Reading substitutions in a nanobody against a DUF4177 protein

The target is a DUF4177 domain-containing protein from Lichenibacterium.

Target sequence: MTYRIVARNSDASTGIAKPTAAEALQAVRQLHGAGYRLTAIIDDDGDAVPVETLEELARREGGASH

Starting nanobody, numbered sequentially along the chain: QVQLVESGGGLVQAGGSLRLSCAVSGRISSVKAVGWFRQAPGKEREFVAGIWWSVGITYVADSAKGRFTISRDNAKNSVYLQMDSLKPEDTALYYCAAGVNFDFFILNDEDDYDYWGQGTQVTVSS

This is the structural model for those sequences.
Amino acid sequence: MTYRIVARNSDASTGIAKPTAAEALQAVRQLHGAGYRLTAIIDDDGDAVPVETLEELARREGGASH
Amino acid sequence: QVQLVESGGGLVQAGGSLRLSCAVSGRISSVKAVGWFRQAPGKEREFVAGIWWSVGITYVADSAKGRFTISRDNAKNSVYLQMDSLKPEDTALYYCAAGVNFDFFILNDEDDYDYWGQGTQVTVSS
């Protein structure tokens, strides 16, 4: 699963791709700390993913079992 | 490979409007973003407007905000630049470009775009 993150500030709009929900969430935090505002998170199907859903997916990745 | 062909340029009076078209063909499924750039004589090429292909989120340069609108027609695999309230300083050769790599892609950075059209001339007379 690849998550695509779109963010913007006054000077630019940028895209970043991450292979896991946990890494995608970390990228969102790093972009926010760098002064960017999140505009979308997109999954492999091209569908928008709310931040709350990404947070849940990241928790599931850390708690994965058989 | 992705091919881009611009059309719709021409001569127009200040205050007028033009719509530029960018027809996208080839491996369209690989396209992540499309941008419009322009280059006036003696100046460096500059970003005008861009669109993220799958979600339709747009970004417009400050010089064009409120006057230019970028849009996409999925059925025609085309991107449009609607230019209203044109000024003589908008005179330039306008290029469309496509990027196929999403990671660390800056929409307004021409170096991140992989495929370019030939350009269409826009001339705005005073």

All structures here, and every gain, loss or tie, come from computation rather than measurement.

Q: What does Tyr59Glu do in the nanobody's CDR2?

A: The mutant ranks far worse than the start. Tyr59 lies against target Arg8, Asp11, Ala12 and Ser13 and hydrogen-bonds to the backbone of Asn9, Ser10 and Ala12. With glutamate, no reliable complex is predicted. Losing the ring probably matters, as may bringing an acid near Asp11.

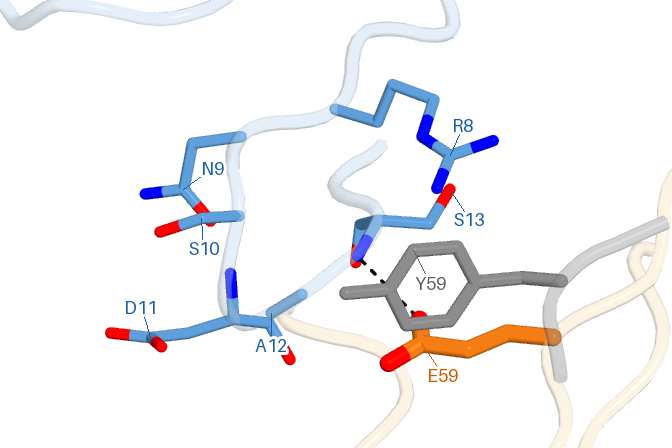
Tyr59Glu beside target Arg8 through Ser13, with the old side chain gray, the new one orange and target residues blue. The close-ups each come from a single predicted structure, whose polar contacts are dashed; the text counts only contacts that most of the models share.

Q: How does Val55Gly, also in CDR2, fare?

A: It ranks worse. Val55 rests on target Ile42, while the glycine mutant's placement is uncertain. Glycine removes a hydrophobic contact and loosens the backbone, and either could be the cause.

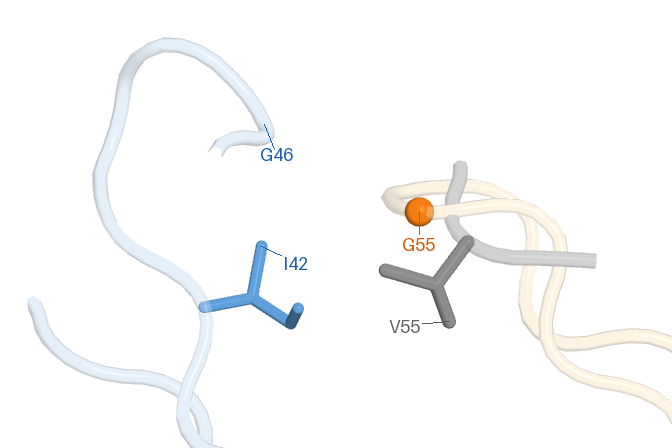
Val55Gly with target Ile42 and Gly46.

Q: What comes of Ile106Tyr in CDR3?

A: The ranking stays about level, so the start remains the running best. Ile106 only grazes target Ala12, Ser13 and Thr14. Tyrosine settles against Ala12 and Thr14, but that closer fit brings no evident benefit.

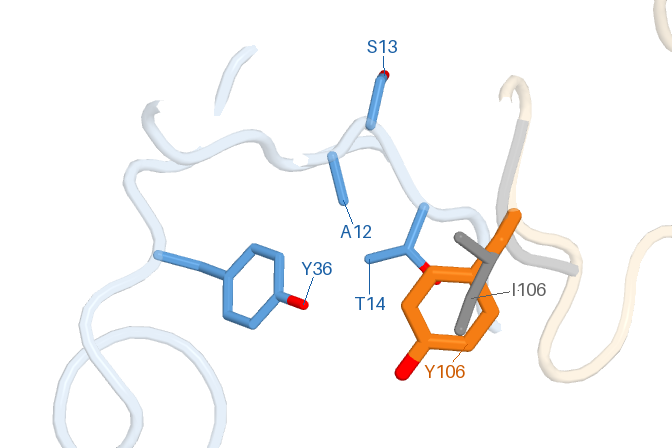
Ile106Tyr with target Ala12, Ser13, Thr14 and Tyr36.

Q: What happens with Trp52Leu in CDR2?

A: This mutant ranks far worse. Trp52 covers target Val6, Ser13, Thr14 and Gly15 and hydrogen-bonds to Ser13. Leucine gives no dependable binding geometry, plausibly because it is smaller and its side chain cannot form hydrogen bonds.

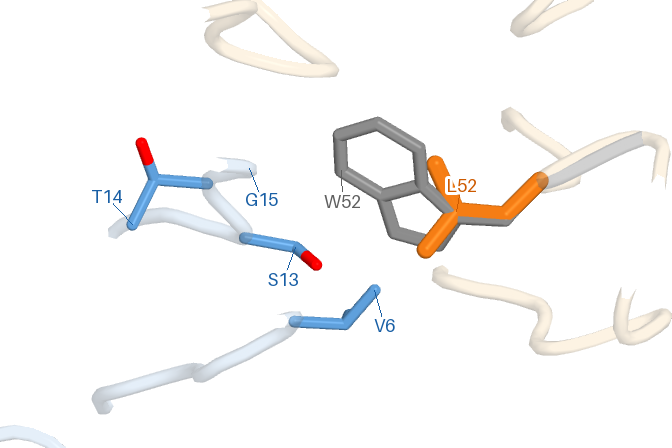
Trp52Leu, laid onto the earlier design's pose, with target Val6 and Ser13 through Gly15.

Q: And Trp52Phe?

A: It too ranks far worse, with no trustworthy complex. Phenylalanine is aromatic but lacks tryptophan's second ring and NH group. The patch around target Ser13 seems to need the larger surface, the hydrogen bond, or both.

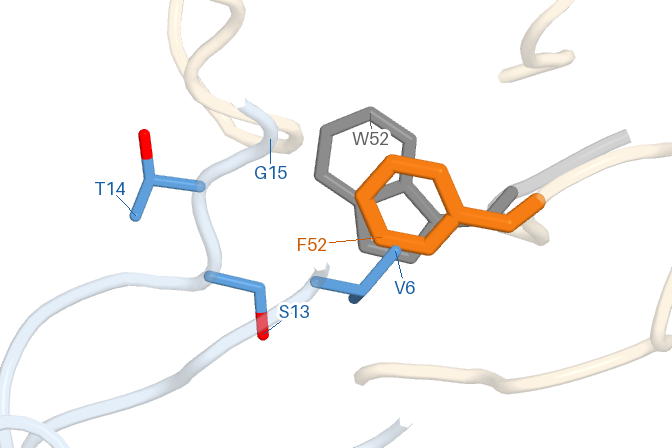
Trp52Phe with target Val6 and Ser13 through Gly15.

Q: Where does Phe105Lys, in CDR3, land?

A: It ranks worse. Both residues use their backbone to hydrogen-bond with target Thr14 and Gly15. The mutant even adds contacts, from binder Ile57 to target Val6, Phe102 to Ala17 and Ile106 to Thr14, and binder Lys32 no longer sits near the like-charged target Arg4. These changes do not explain the decline; perhaps the ring helps shape the loop.

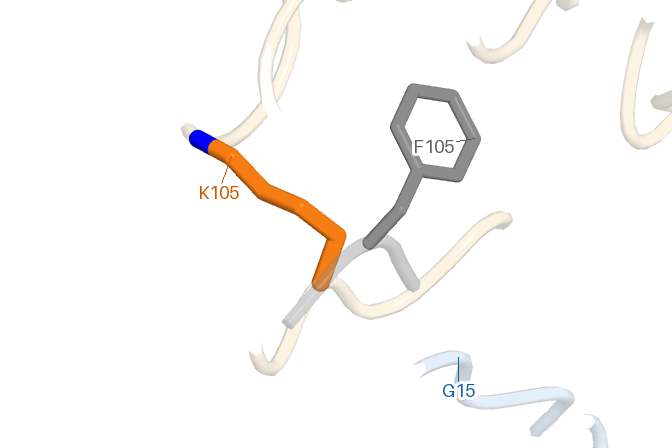
Phe105Lys with target Gly15.

Q: What is the effect of Asn108Asp in CDR3?

A: The design ranks far worse. Asn108 touches target Ala12 and hydrogen-bonds to the backbone of Asp11 and Ser13, whereas the mutant cannot be placed with confidence. Aspartate has nearly the same shape, so suspicion falls on its negative charge next to Asp11.

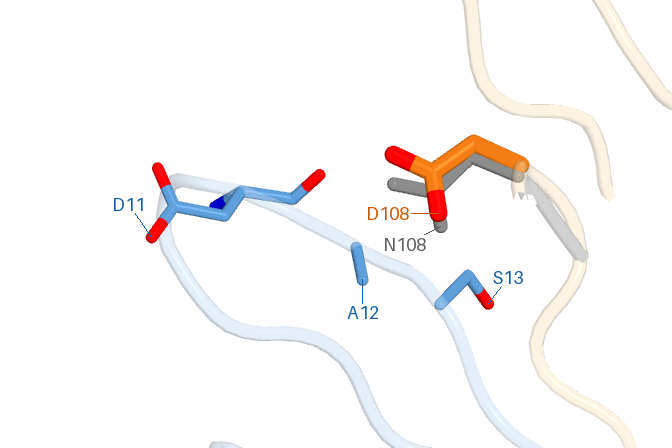
Asn108Asp with target Asp11, Ala12 and Ser13.

Q: How about Leu107Asn, one position earlier?

A: The mutant ranks far worse. Leu107 leans on target Ser13 and pairs with it backbone to backbone. Asparagine could in principle keep that pairing, yet no convincing complex emerges, suggesting that the hydrophobic side chain helps seat the loop.

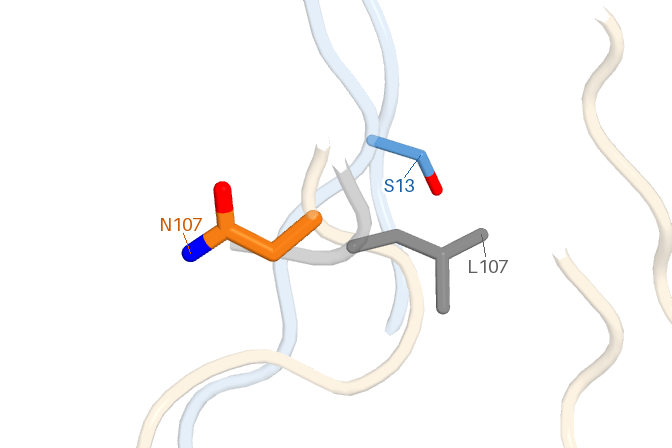
Leu107Asn, laid onto the earlier design's pose, with target Ser13.

Q: What does Asp103Trp do in CDR3?

A: It ranks about the same. Asp103 skims target Gly15, Ile16 and Ala17, while tryptophan lies against Ala17 and Lys18 and forms a backbone hydrogen bond with Ala17. Binder Lys32 and Ser54 gain contact with target Arg4 and Gly46, respectively, but binder Phe102 leaves Arg4 and Gly15 for Thr2. Gains and losses may cancel.

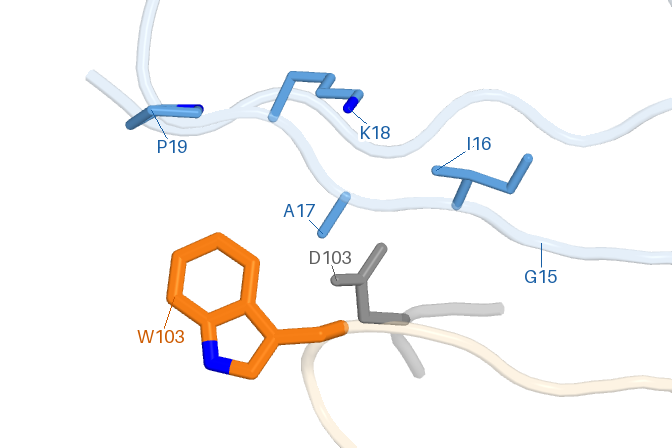
Asp103Trp with target Gly15 through Pro19.

Q: And its neighbor, with Phe102Leu?

A: The ranking hardly moves. Phe102 rests against target Arg4, Gly15 and Ile16; leucine instead offers a backbone hydrogen bond to Arg4. Binder Ser54 reaches target Gly46, Val55 reaches Ala48, and Lys32 moves clear of Arg4. The ring appears replaceable, and the start is still the running best.

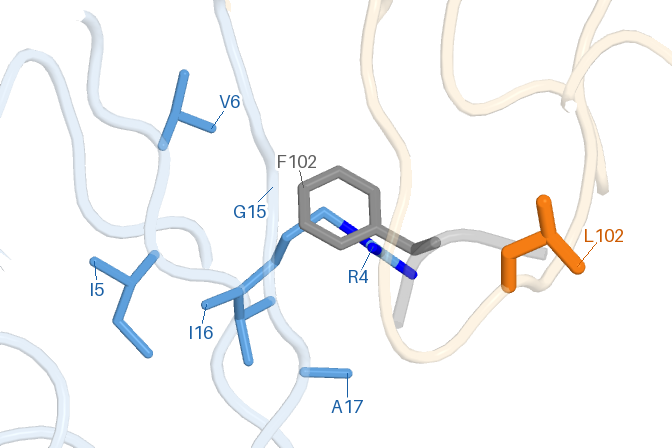
Phe102Leu with target Arg4 through Val6 and Gly15 through Ala17.

Q: What follows from Ile106Glu in CDR3?

A: This mutant ranks better and becomes the running best. Like isoleucine, glutamate only brushes target Ala12, Ser13 and Thr14, so local contacts do not explain the gain. Elsewhere, binder Ser54 now touches target Gly46 and hydrogen-bonds to its backbone, and binder Lys32 rests against Arg4. A polar residue may simply suit this lightly engaged position.

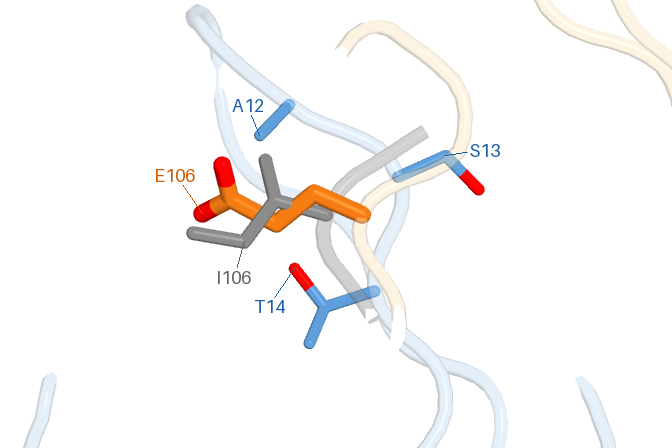
Ile106Glu with target Ala12, Ser13 and Thr14.

Q: From there, how does Glu106Leu compare?

A: It ranks worse, so glutamate stays. Leucine makes firmer contact with target Thr14, and binder residues 102 to 104 gain contacts with Ile5, Ala17 and Gly15. However, the Ser54 contacts with Gly46 and the packing of Lys32 against Arg4 disappear. As with tyrosine, closer packing at 106 does not pay.

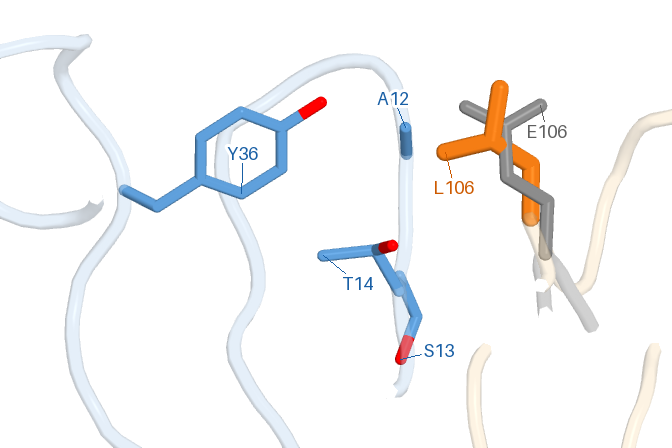
Glu106Leu with target Ala12, Ser13, Thr14 and Tyr36.

Q: What does Trp52Met do to the running best?

A: The result ranks far worse. Tryptophan here covers target Val6, Thr14 and Gly15 and still hydrogen-bonds to Ser13. Methionine yields no credible placement, and like leucine and phenylalanine it lacks both the broad double ring and its hydrogen-bond donor.

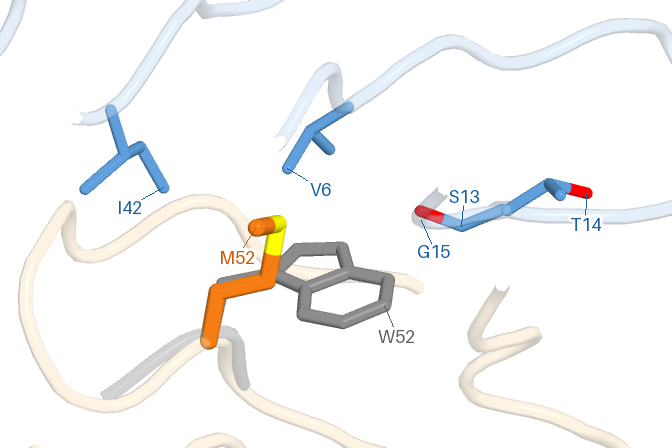
Trp52Met, laid onto the earlier design's pose, with target Val6, Ser13 through Gly15 and Ile42.

Q: How does Asn108Asp behave with Glu106 present?

A: Again it ranks far worse. Asparagine's hydrogen bond to the target Asp11 backbone and its contact with Ala12 give way to a faint touch on Asp11. Binder Phe102 and Phe104 gain contacts, but Ser54 loses target Gly46 and Asp103 loses its backbone bond to Ala17. Repulsion between the aspartates is a likely cause.

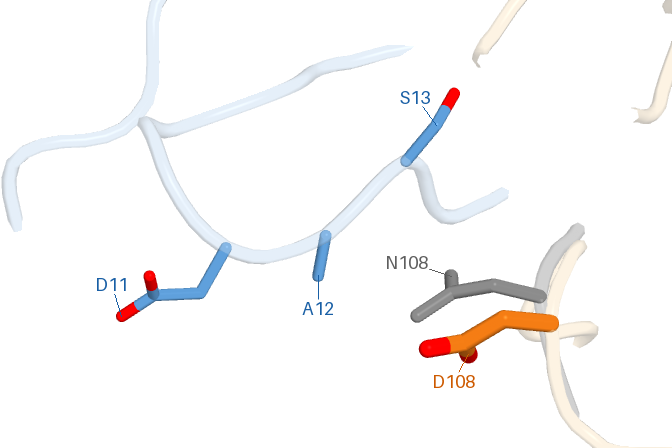
Asn108Asp with target Asp11, Ala12 and Ser13.

Q: What about Tyr59Phe in CDR2?

A: It ranks better and joins Glu106 in the running best. Tyrosine's hydrogen bonds to the backbone of target Asp11 and Ala12 vanish, while phenylalanine nestles against Arg8, Asp11, Ala12 and Ser13. Taken with the glutamate result, this suggests that the ring matters and the hydroxyl is dispensable.

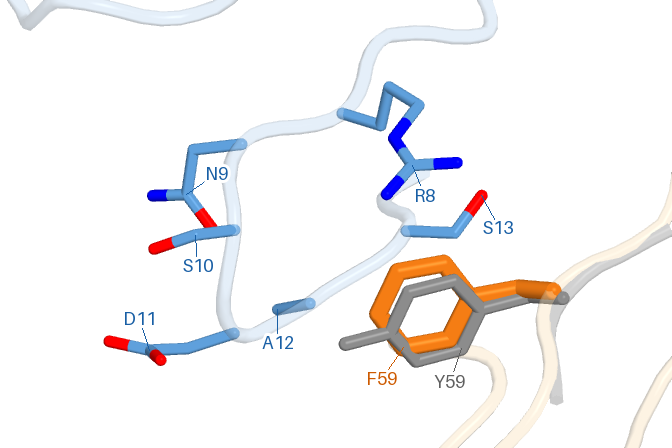
Tyr59Phe with target Arg8 through Ser13.

Q: What is the outcome of Lys32Glu in CDR1?

A: The mutant ranks worse. Lys32 lies against target Arg4 despite their like charges, and glutamate turns that into a salt bridge. Meanwhile, binder Ser54 loses its packing and hydrogen bond with target Gly46. That loss may outweigh the new charge pair.

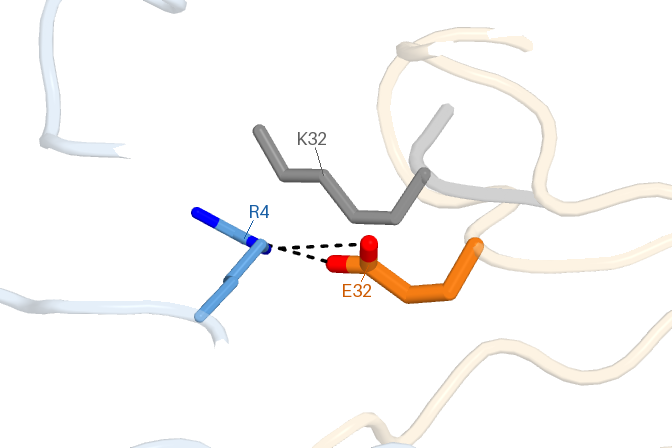
Lys32Glu with target Arg4.

Q: How does Ile57Leu fare in CDR2?

A: It ranks worse. Both side chains contact target Thr39, so the contacts offer no explanation. Isoleucine's branching close to the backbone may suit the local shape better.

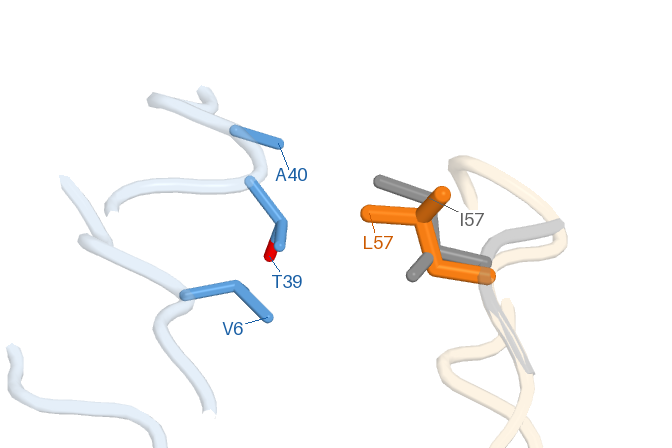
Ile57Leu with target Val6, Thr39 and Ala40.

Q: What does Asn108Thr do in CDR3?

A: This one ranks better and is kept. Threonine gives up asparagine's hydrogen bonds to the backbone of target Asp11 and Ser13 and its contact with Ala12, only grazing Asp11. Binder Glu106, however, now hydrogen-bonds to the Ser13 backbone and to Thr14. A small neutral residue may leave glutamate room to engage without adding charge near Asp11.

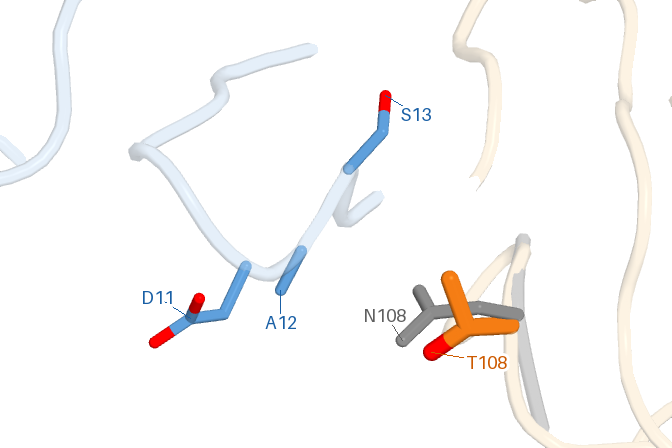
Asn108Thr with target Asp11, Ala12 and Ser13.

The overall best carries Tyr59Phe/Ile106Glu/Asn108Thr. It ranks far better than the start, and its interface is predicted with confidence.

Final sequence: QVQLVESGGGLVQAGGSLRLSCAVSGRISSVKAVGWFRQAPGKEREFVAGIWWSVGITFVADSAKGRFTISRDNAKNSVYLQMDSLKPEDTALYYCAAGVNFDFFELTDEDDYDYWGQGTQVTVSS

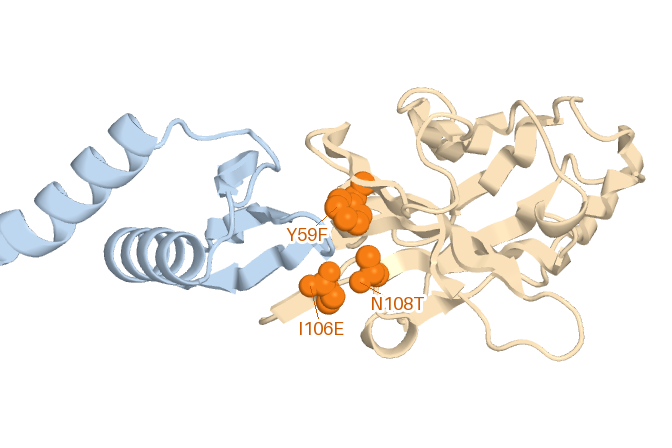
The whole final complex, with the target pale blue, the binder pale orange and side chains that differ from the start as orange spheres.

The predictions favor a binder whose CDR3 runs along the target strand from Ala12 to Ala17, with residues 103, 105 and 107 pairing backbone to backbone with Ala17, Gly15 and Ser13. They favor hydrophobic Phe105 and Leu107, glutamate at 106 to reach Ser13 and Thr14, and a small neutral threonine at 108. Positions 102 and 103 tolerate the changes tried.

In CDR2, the modelled interface relies on tryptophan at 52 over target Val6, Thr14 and Gly15, and on an aromatic ring at 59, preferably phenylalanine, against Arg8 and Asp11 through Ser13. Branched hydrophobic Val55 and Ile57 meet target Ile42 and Thr39.

The predictions disfavor shrinking binder residues 52 or 55, placing acids at 59 or 108 near target Asp11, and making 105 or 107 polar. They also prefer lysine to glutamate at 32, even though glutamate forms a salt bridge with target Arg4.